# Shaping a nanobody against a bacterial Trm112 family protein

The target is a small bacterial protein of the Trm112 family. The site considered here is made largely of loops, with short stretches of helix, and mixes hydrophobic side chains with acidic ones.

Target sequence: MGNVNLDKDLLAILCCPETKQAVHLADEPLIERLNDQVARGELRNKAGQPVKEKLDGGLIRADRKILYPVRDDIPVMLIDEGIPLEPYL

The binder is a nanobody, a single antibody domain of 117 residues with three binding loops, CDR1, CDR2 and CDR3.

Starting sequence: QVQLQESGGGLVQPGGSLRLSCAASGFTSGILGMRWYRQAPGEEREFVAFIYLPSGRTNYADSVKGRFTISRDNGKNTLYLQMNSLKPEDTAVYFCVARSLYEPESWGQGTQVTVSS

Backbone model:
């Protein structure tokens, strides 16, 4: 649970599609907190849409403001699907 | 940008087998993973199987483990789902989904599988 198996070569080249900042794997407690909000229907992405699918993990942007979901070990690097973290930290 | 077309569905008796195909066309170079989902009438879509294309790593729903196998053609844009030991509860429309890093998911139109005596 919470174990994301990302290709190391992929992780090394990933960046935020909006700002080009580096991204890093989010820790398991943060993902668990976000998934509690998913289960309650309360987690929203940057587009204002409810996040309906449980996160396997996430990539947190270097400034800690945005998390990009990881599902099935594939990051979702879409600006609008990023999850603003400030309400949930 | 990516078009997906499923095929291979049909009517089959319990205990039988089918192989579903998903042909990908258009801009396919960004695809990293592919999933099969299914949806029975009046139900929500259910995950069936996933393959991570670079390594070939797979994952399956518990309800299909040991009976279904996801695979791909070498060097081709075709995904397969081999379904063995089919049961009436496997009856559904099966969808192929392509996963990319920087593009929205692409979904096929679905193919019907019906398991009935």
């Amino acid at each position: 649970m919470g174990n994301v198996n990302l290709d190391k070569d992929l992780l090394a080249i990933l960046c935020c599609p909006e700002t080009k900042q580096a991204v890093h794997l989010a820790d398991e407690p943060l993902i668990e907190r976000l998934n509690d909000q998913v289960a309650r229907g309360e987690l929203r992405n940057k587009a204002g849409q409810p996040v309906k699918e449980k996160l396997d993990g996430g990539l947190i942007r270097a400034d800690r403001k945005i998390l990009y979901p990881v599902r099935d070990d594939i990051p979702v690097m879409l600006i609008d699907e990023g999850i603003p973290l400030e309400p949930y930290l | 940008q990516v078009q997906l077309q499923e095929s291979g569905g049909g009517l089959v008796q319990p205990g039988g087998s089918l192989r579903l195909s998903c042909a990908a066309s258009g801009f396919t170079s960004g695809i990293l993973g592919m999933r099969w989902y299914r949806q029975a009438p009046g139900e929500e879509r259910e995950f069936v199987a996933f393959i991570y294309l670079p390594s070939g790593r797979t994952n399956y729903a518990d309800s299909v483990k040991g009976r279904f196998t996801i695979s791909r053609d070498n060097g081709k844009n075709t995904l397969y789902l081999q379904m063995n030991s089919l049961k009436p509860e496997d009856t559904a429309v099966y969808f192929c989904v392509a996963r990319s890093l920087y593009e929205p998911e692409s979904w096929g139109q679905g193919t019907q599988v019906t398991v009935s005596s």

Residues are numbered sequentially along each chain, not by an antibody scheme. Every structure and outcome here is a computed prediction, untested by experiment. Each step makes one or more mutations in the running best and is compared with it. Mutations always belong to the binder.

## Across the three CDRs

Suppose someone swaps in L32F+G33Y+Y102K, adding aromatic rings to CDR1 and exchanging a CDR3 ring for a positive charge. Is that an upgrade for binding? The starting design has no reliable placement on the target, so the old residues have no known partners. The prediction is no, a downgrade. The variant cannot be placed reliably either, which leaves the cause open, and the starting design remains the running best.

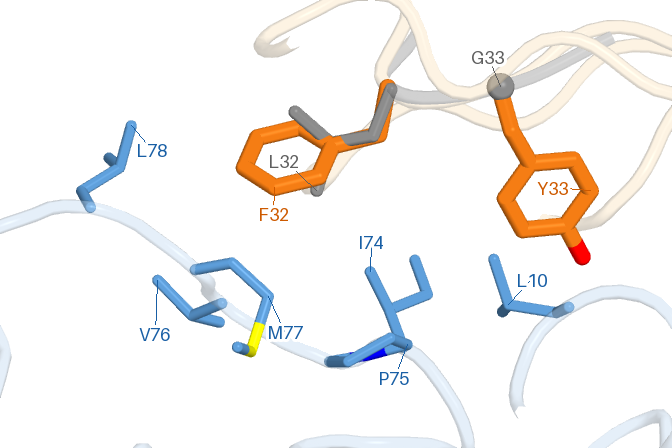
L32F+G33Y near target Leu10, Ile74, Pro75 and Met77, with the old binder laid onto the new pose; in the close-ups, old side chains are gray, new ones orange and target residues blue. In every panel, a dashed line is a polar contact in that particular model; the text follows the consensus of the predictions, so the two can differ.

Does R35Y+R99Y+L101F weaken binding? It replaces two arginines and a leucine in CDR1 and CDR3, again without known partners, with aromatic residues. Yes, it is predicted to. No trustworthy pose emerges to explain why, and the mutations are dropped.

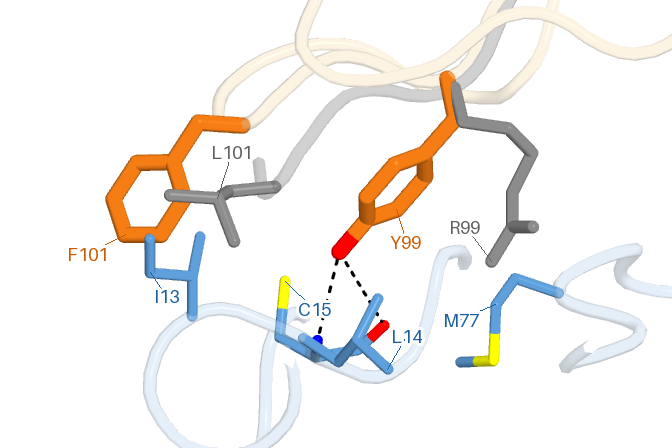
L101F and R99Y near target Ile13, Leu14, Cys15 and Met77, with the old binder laid onto the new pose.

Does G33A+E103S+E105D make this nanobody a weaker binder? The mutations add a methyl group in CDR1, remove one CDR3 acid and shorten another, all at positions with no established contacts. Yes, weaker in the model. Removing negative charge might seem helpful beside an acidic site, but the pose stays uncertain and the three effects cannot be separated. The starting design stays.

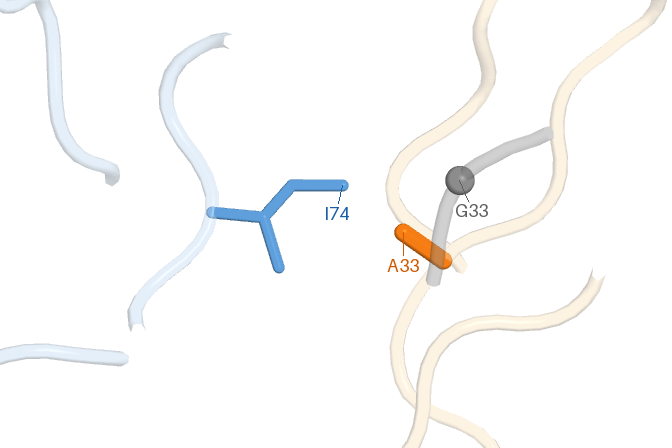
G33A beside target Ile74.

Is Y52R, which gives CDR2 a positive charge in place of a tyrosine with no known partner, a gain or a loss for binding? Seemingly neither: the prediction is a wash. The binder still lacks a dependable position on the target, and the mutation is not kept.

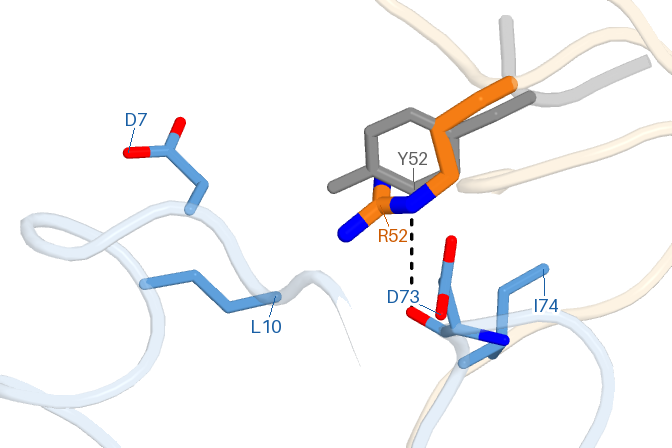
Y52R with target Asp7, Leu10, Asp73 and Ile74.

## Position 104 and the CDR2 loop

After P104R, which replaces a rigid CDR3 proline that has no defined contacts, how well does this nanobody bind? Probably better than before, according to the model. A credible pose appears, with Arg104 lying against target Leu78 and forming a salt bridge to target Asp80. Arginine plausibly suits this spot because its long stem can cover a hydrophobic side chain while its tip reaches an acid. Losing the proline may also free the loop. This variant becomes the running best.

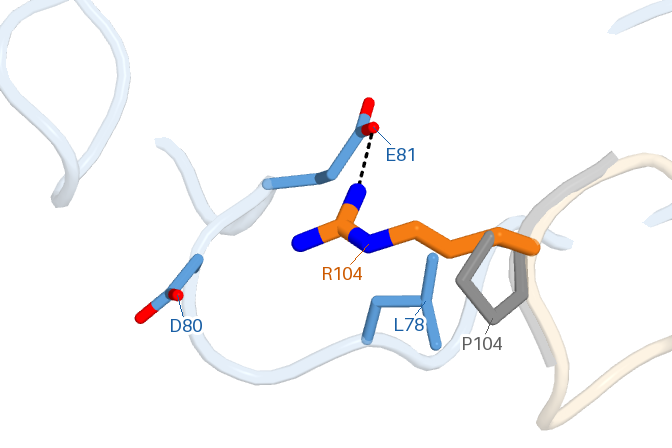
P104R with target Leu78, Asp80 and Glu81.

Is P54Y deleterious to binding? The binder's Pro54, in CDR2, makes no lasting contact with the target. Yes, the mutation is predicted to be deleterious, and the pose becomes unreliable. No lost contact at this position explains that, though the larger ring or an altered loop shape may sit badly in this arrangement. Pro54 stays.

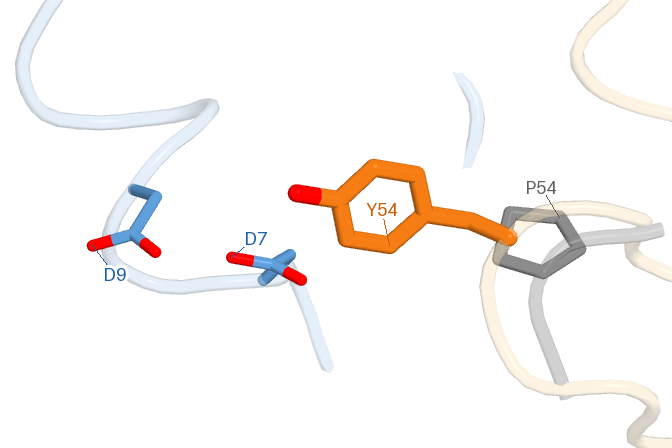
P54Y near target Asp7 and Asp9.

Suppose we swap in Y52F+L101N+R104K. Is that an upgrade? The binder's Tyr52 rests on target Ile74, and Arg104 holds target Leu78 and Asp80. Its Leu101 nestles against target Leu10, Leu14 and Pro75, with a backbone-to-backbone hydrogen bond to Met77. No, the model calls it a downgrade, and no clear pose survives. Polar asparagine seems a poor match for that hydrophobic patch, but the other mutations could share the blame. None is kept.

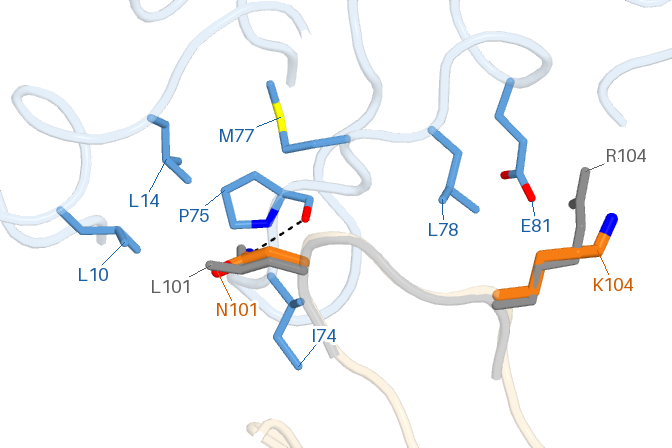
L101N and R104K with target Leu10, Leu14, Pro75, Met77, Leu78 and Glu81.

Does F50R+R99M+R104N weaken binding? The binder's Phe50 lies against target Asp72 and Ile74. Its Arg99 pairs with Asp72, touches Ile74 and hydrogen-bonds to the backbone of Arg71 and Ile74, while Arg104 meets Leu78 and Asp80. Yes, predicted binding falls sharply, and the placement becomes uncertain. Giving up an aromatic contact and both arginines' salt bridges together is probably too much, although no single mutation can be held responsible. The running best stands.

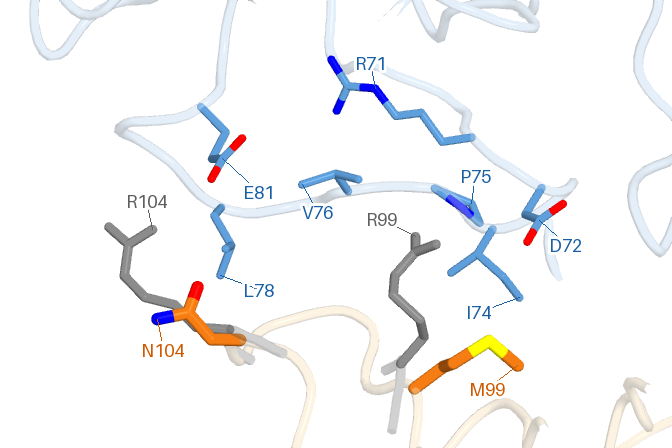
R99M and R104N with target Arg71, Asp72, Ile74, Leu78 and Glu81.

Does Y52R make the nanobody a weaker binder now that Arg104 is present and Tyr52 sits on target Ile74? Yes, weaker by prediction, with no dependable pose. In this arrangement, a ring against the isoleucine may be worth more than a charge near the target's acids. Tyr52 is retained.

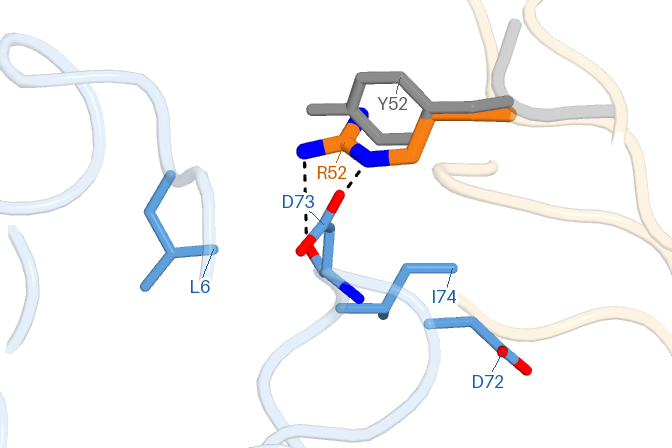
Y52R with target Leu6, Asp72, Asp73 and Ile74.

Is Y52F+S100G+R104M a gain or a loss? The binder's Tyr52 contacts target Ile74, Ser100 only grazes Ile74 and Pro75, and Arg104 engages Leu78 and Asp80. Seemingly a large loss in predicted binding, with the pose no longer secure. Methionine cannot form a salt bridge, and glycine may loosen CDR3. Every replacement of Arg104 so far has fared worse, but always alongside other mutations, so the evidence is only suggestive. This set is discarded.

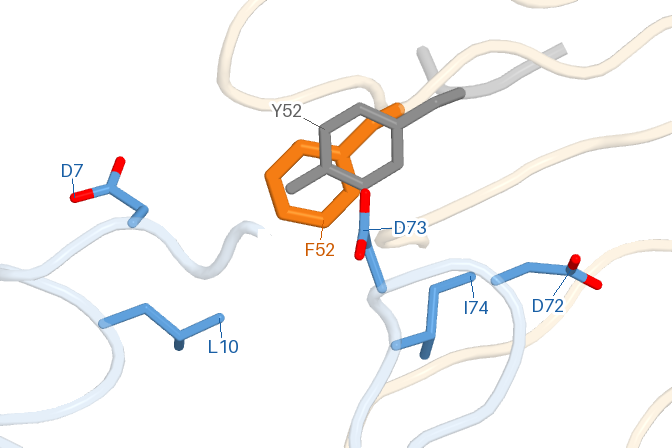
Y52F with target Asp7, Leu10, Asp72, Asp73 and Ile74.

After L32Y+Y52D+R57Y, how well does this nanobody bind? Its Leu32 and Tyr52 both lean on target Ile74, and its Arg57 forms a salt bridge with target Asp73. Probably much less well than before, the model says, and it finds no convincing placement. Adding an acid and removing a base next to target Asp72 and Asp73 could well cause repulsion, though the mutations are not separated here. The P104R design remains the running best.

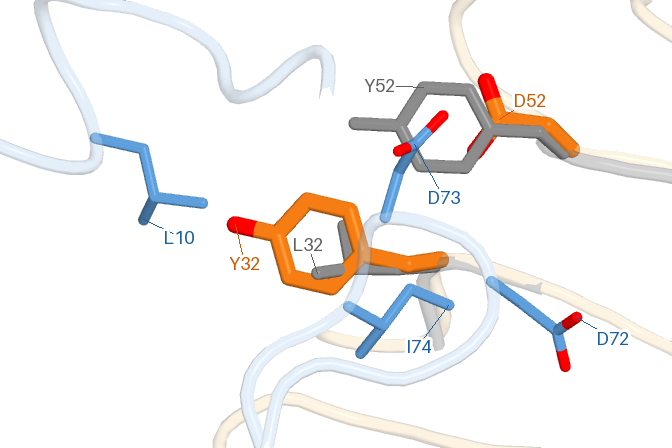
L32Y and Y52D near target Leu10, Asp72, Asp73 and Ile74, with the variant laid onto the earlier design's pose.

## Positions 32, 54 and 99

Is L32F alone deleterious to binding? The leucine it replaces touches target Ile74. No, it is predicted to be neutral. Phe32 keeps Ile74 and also reaches target Leu10, but the binder's Leu101 loses its own contact with Leu10. One hydrophobic contact appears to be traded for another, and the mutation is not carried forward.

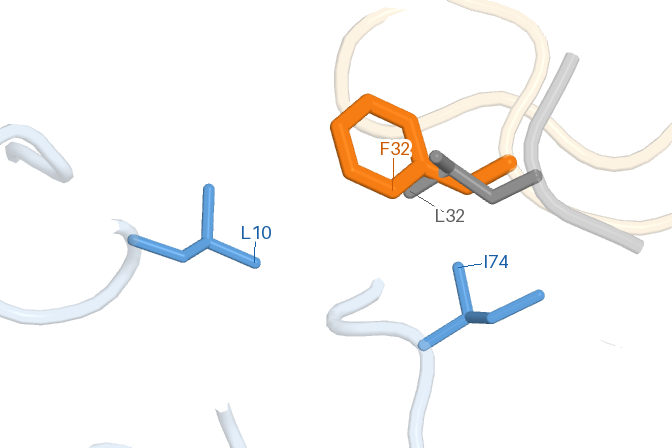
L32F with target Leu10 and Ile74.

Suppose R99Y goes in by itself, replacing the arginine that pairs with target Asp72, touches Ile74 and bonds to the backbone of Arg71 and Ile74. Is that an upgrade? No, more of a wash in the model. Tyr99 keeps only the packing on Ile74. Elsewhere, the binder's Tyr52 gains contact with target Asp73 and Tyr102 hydrogen-bonds to the backbone of target Cys15, while Leu101 leaves target Leu10. Gains and losses seem to cancel, so the running best is unchanged.

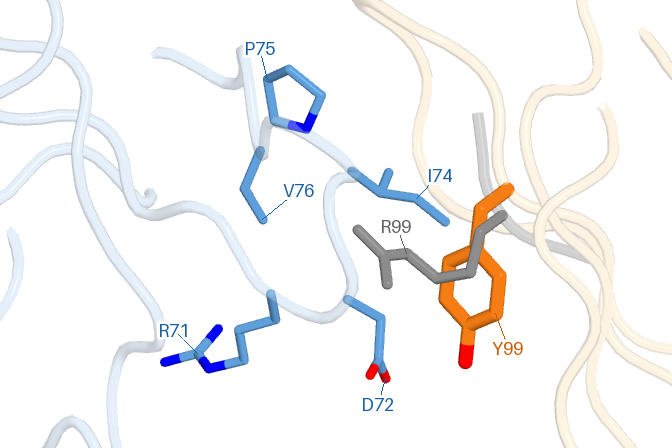
R99Y with target Arg71, Asp72, Ile74, Pro75 and Val76.

Does L32F+P54Y+R99Y weaken binding? In the running best, Leu32 touches target Ile74, Pro54 has no steady partner, and Arg99 grips the target loop from Arg71 to Ile74. No, it is predicted to strengthen binding, and the variant becomes the running best. The binder shifts on the target. Phe32 now covers target Leu10, Ile74 and Pro75, Tyr54 lies along Asp9, Leu10 and Ile13, and Tyr99 rests on Ile74.

The neighbors adjust too. The binder's Tyr52 leaves target Ile74 to lie against Asp7 and hydrogen-bond to the backbone of Asp73. Its Arg35 trades a salt bridge with target Asp72 for a bond to that residue's backbone, and Phe50 loses contact with Asp72. None of the three mutations helps alone, so the benefit appears cooperative, perhaps because the shifted pose lets the rings share the hydrophobic surface.

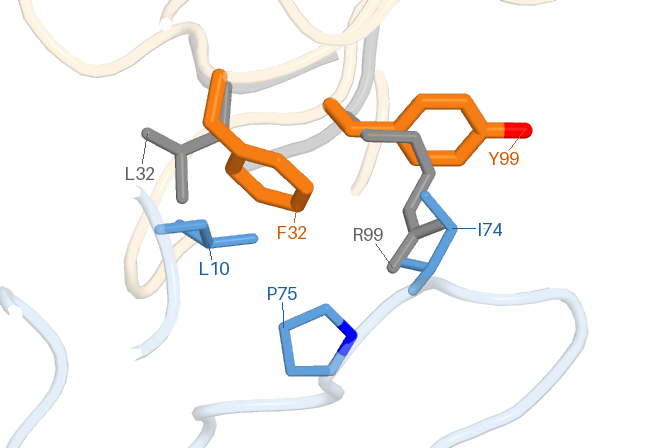
R99Y and L32F with target Leu10, Ile74 and Pro75, with the old binder laid onto the new pose.

Does Y99I make this a weaker binder? The tyrosine it replaces packs against target Ile74. Yes, far weaker in the prediction, and the pose can no longer be trusted. Hydrophobicity alone is evidently not enough. Arginine and tyrosine both have long reach and a flat end, which short, branched isoleucine lacks, and that may be what this position needs. Tyr99 stays.

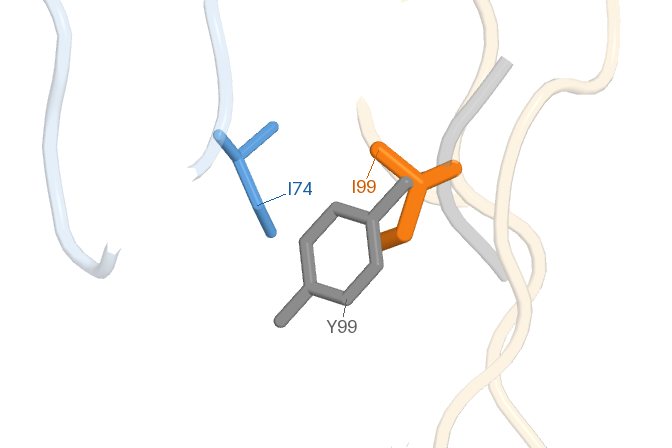
Y99I beside target Ile74.

## Position 52 and the neighboring loops

Is Y52N a gain or a loss, given that Tyr52 now touches target Asp7 and bonds to the backbone of Asp73? Seemingly a heavy loss in modelled binding. Asn52 keeps no steady hold on the target. Nearby, the binder's Tyr54 loses target Ile13, Ser55 loses its hydrogen bond to Asp7, and Arg57 loses its bond to the backbone of Asn5. The binder's Arg35 gains packing and a salt bridge with target Asp72, and Leu101 gains contact with Leu14, but these do not compensate. Asparagine is probably too short to brace CDR2 against the target, and it is not kept.

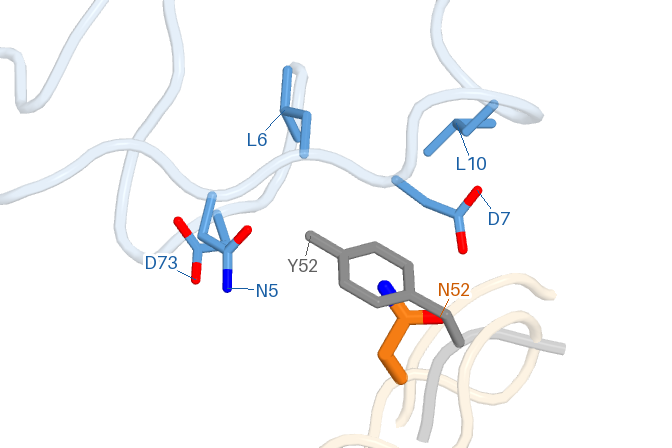
Y52N with target Asn5, Leu6, Asp7, Leu10 and Asp73.

After Y52R, replacing that same tyrosine between target Asp7 and Asp73, how well does the nanobody bind? Probably far better than before, by the model's account. Arg52 forms a salt bridge with target Asp73, lies against Asp7 and hydrogen-bonds to the backbone of Asn5. The binder's Arg57 gives up its own bond to that backbone and pairs with Asp7. Tyr54 also gains contact with target Asp7, and Tyr102 with target Leu14.

This mutation is neutral in the starting design and harmful with P104R alone. The likely difference is the shifted pose, which takes position 52 off Ile74 and sets it between acids, where a long, positive side chain fits. The variant becomes the running best.

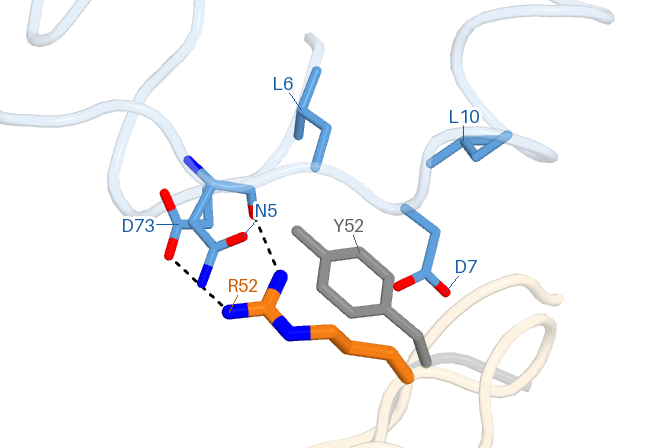
Y52R with target Asn5, Leu6, Asp7, Leu10 and Asp73.

Is G30S+G33A+S100L deleterious to binding? Neither the two CDR1 glycines nor Ser100 in CDR3 has a lasting contact with the target. No, it is predicted to be advantageous. Ala33 just brushes target Ile74, while Ser30 and Leu100 have no steady partners there, so contacts hardly explain the gain. Replacing glycines may steady CDR1, but no mutation can be credited individually. All three are kept.

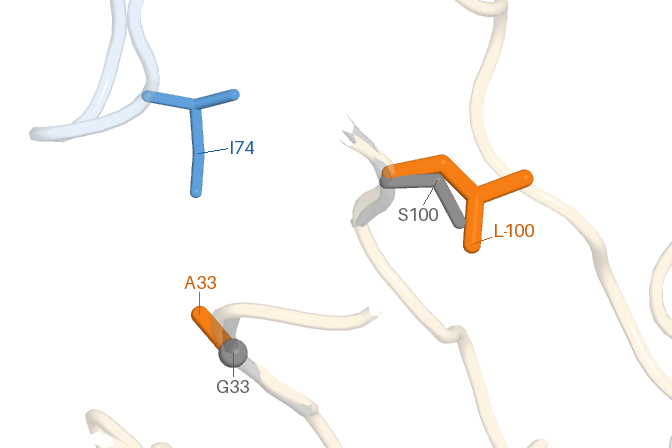
G33A and S100L with target Ile74.

## The whole interface

The best design overall carries G30S+L32F+G33A+Y52R+P54Y+R99Y+S100L+P104R. Its predicted binding is far better than that of the starting design, and its interface is modelled with confidence.

Final sequence: QVQLQESGGGLVQPGGSLRLSCAASGFTSSIFAMRWYRQAPGEEREFVAFIRLYSGRTNYADSVKGRFTISRDNGKNTLYLQMNSLKPEDTAVYFCVAYLLYERESWGQGTQVTVSS

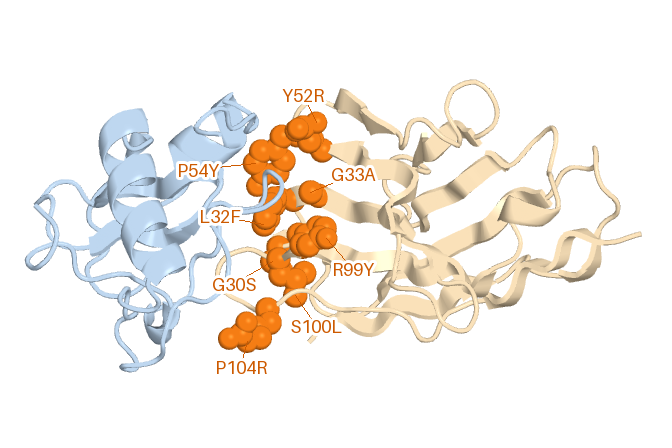
The final complex, with the target pale blue, the binder pale orange and the side chains that differ from the start shown as orange spheres.

The predictions favor a binder with an aromatic center. Phe32, Phe50 and Tyr99 surround target Ile74, with Phe32 extending to Leu10 and Pro75. Tyr54 covers the target helix at Asp9, Leu10 and Ile13, and Leu101 also meets Ile13. Tyr102 lies over target Leu14, Cys15, Pro17 and Met77, and hydrogen-bonds to the Cys15 backbone.

Around that center, they favor long, positive side chains and hydrogen-bond donors. The binder's Arg52 pairs with target Asp73, Arg57 pairs with Asp7, and both bond to Asn5. Ser55 hydrogen-bonds to target Asp7, and Arg35 to the backbone of Asp72. Arg104 lies on target Leu78 and reaches an acid, Asp80 at first and Glu81 in the final design.

The predictions argue against short replacements such as asparagine at binder position 52 or isoleucine at 99. Less firmly, since these come only in combinations, they discourage an acid at 52, a polar residue at 101 and the loss of Arg104. They also favor judging each mutation in its current pose, because Tyr54 and Arg52 are part of an improvement only when their neighbors change too.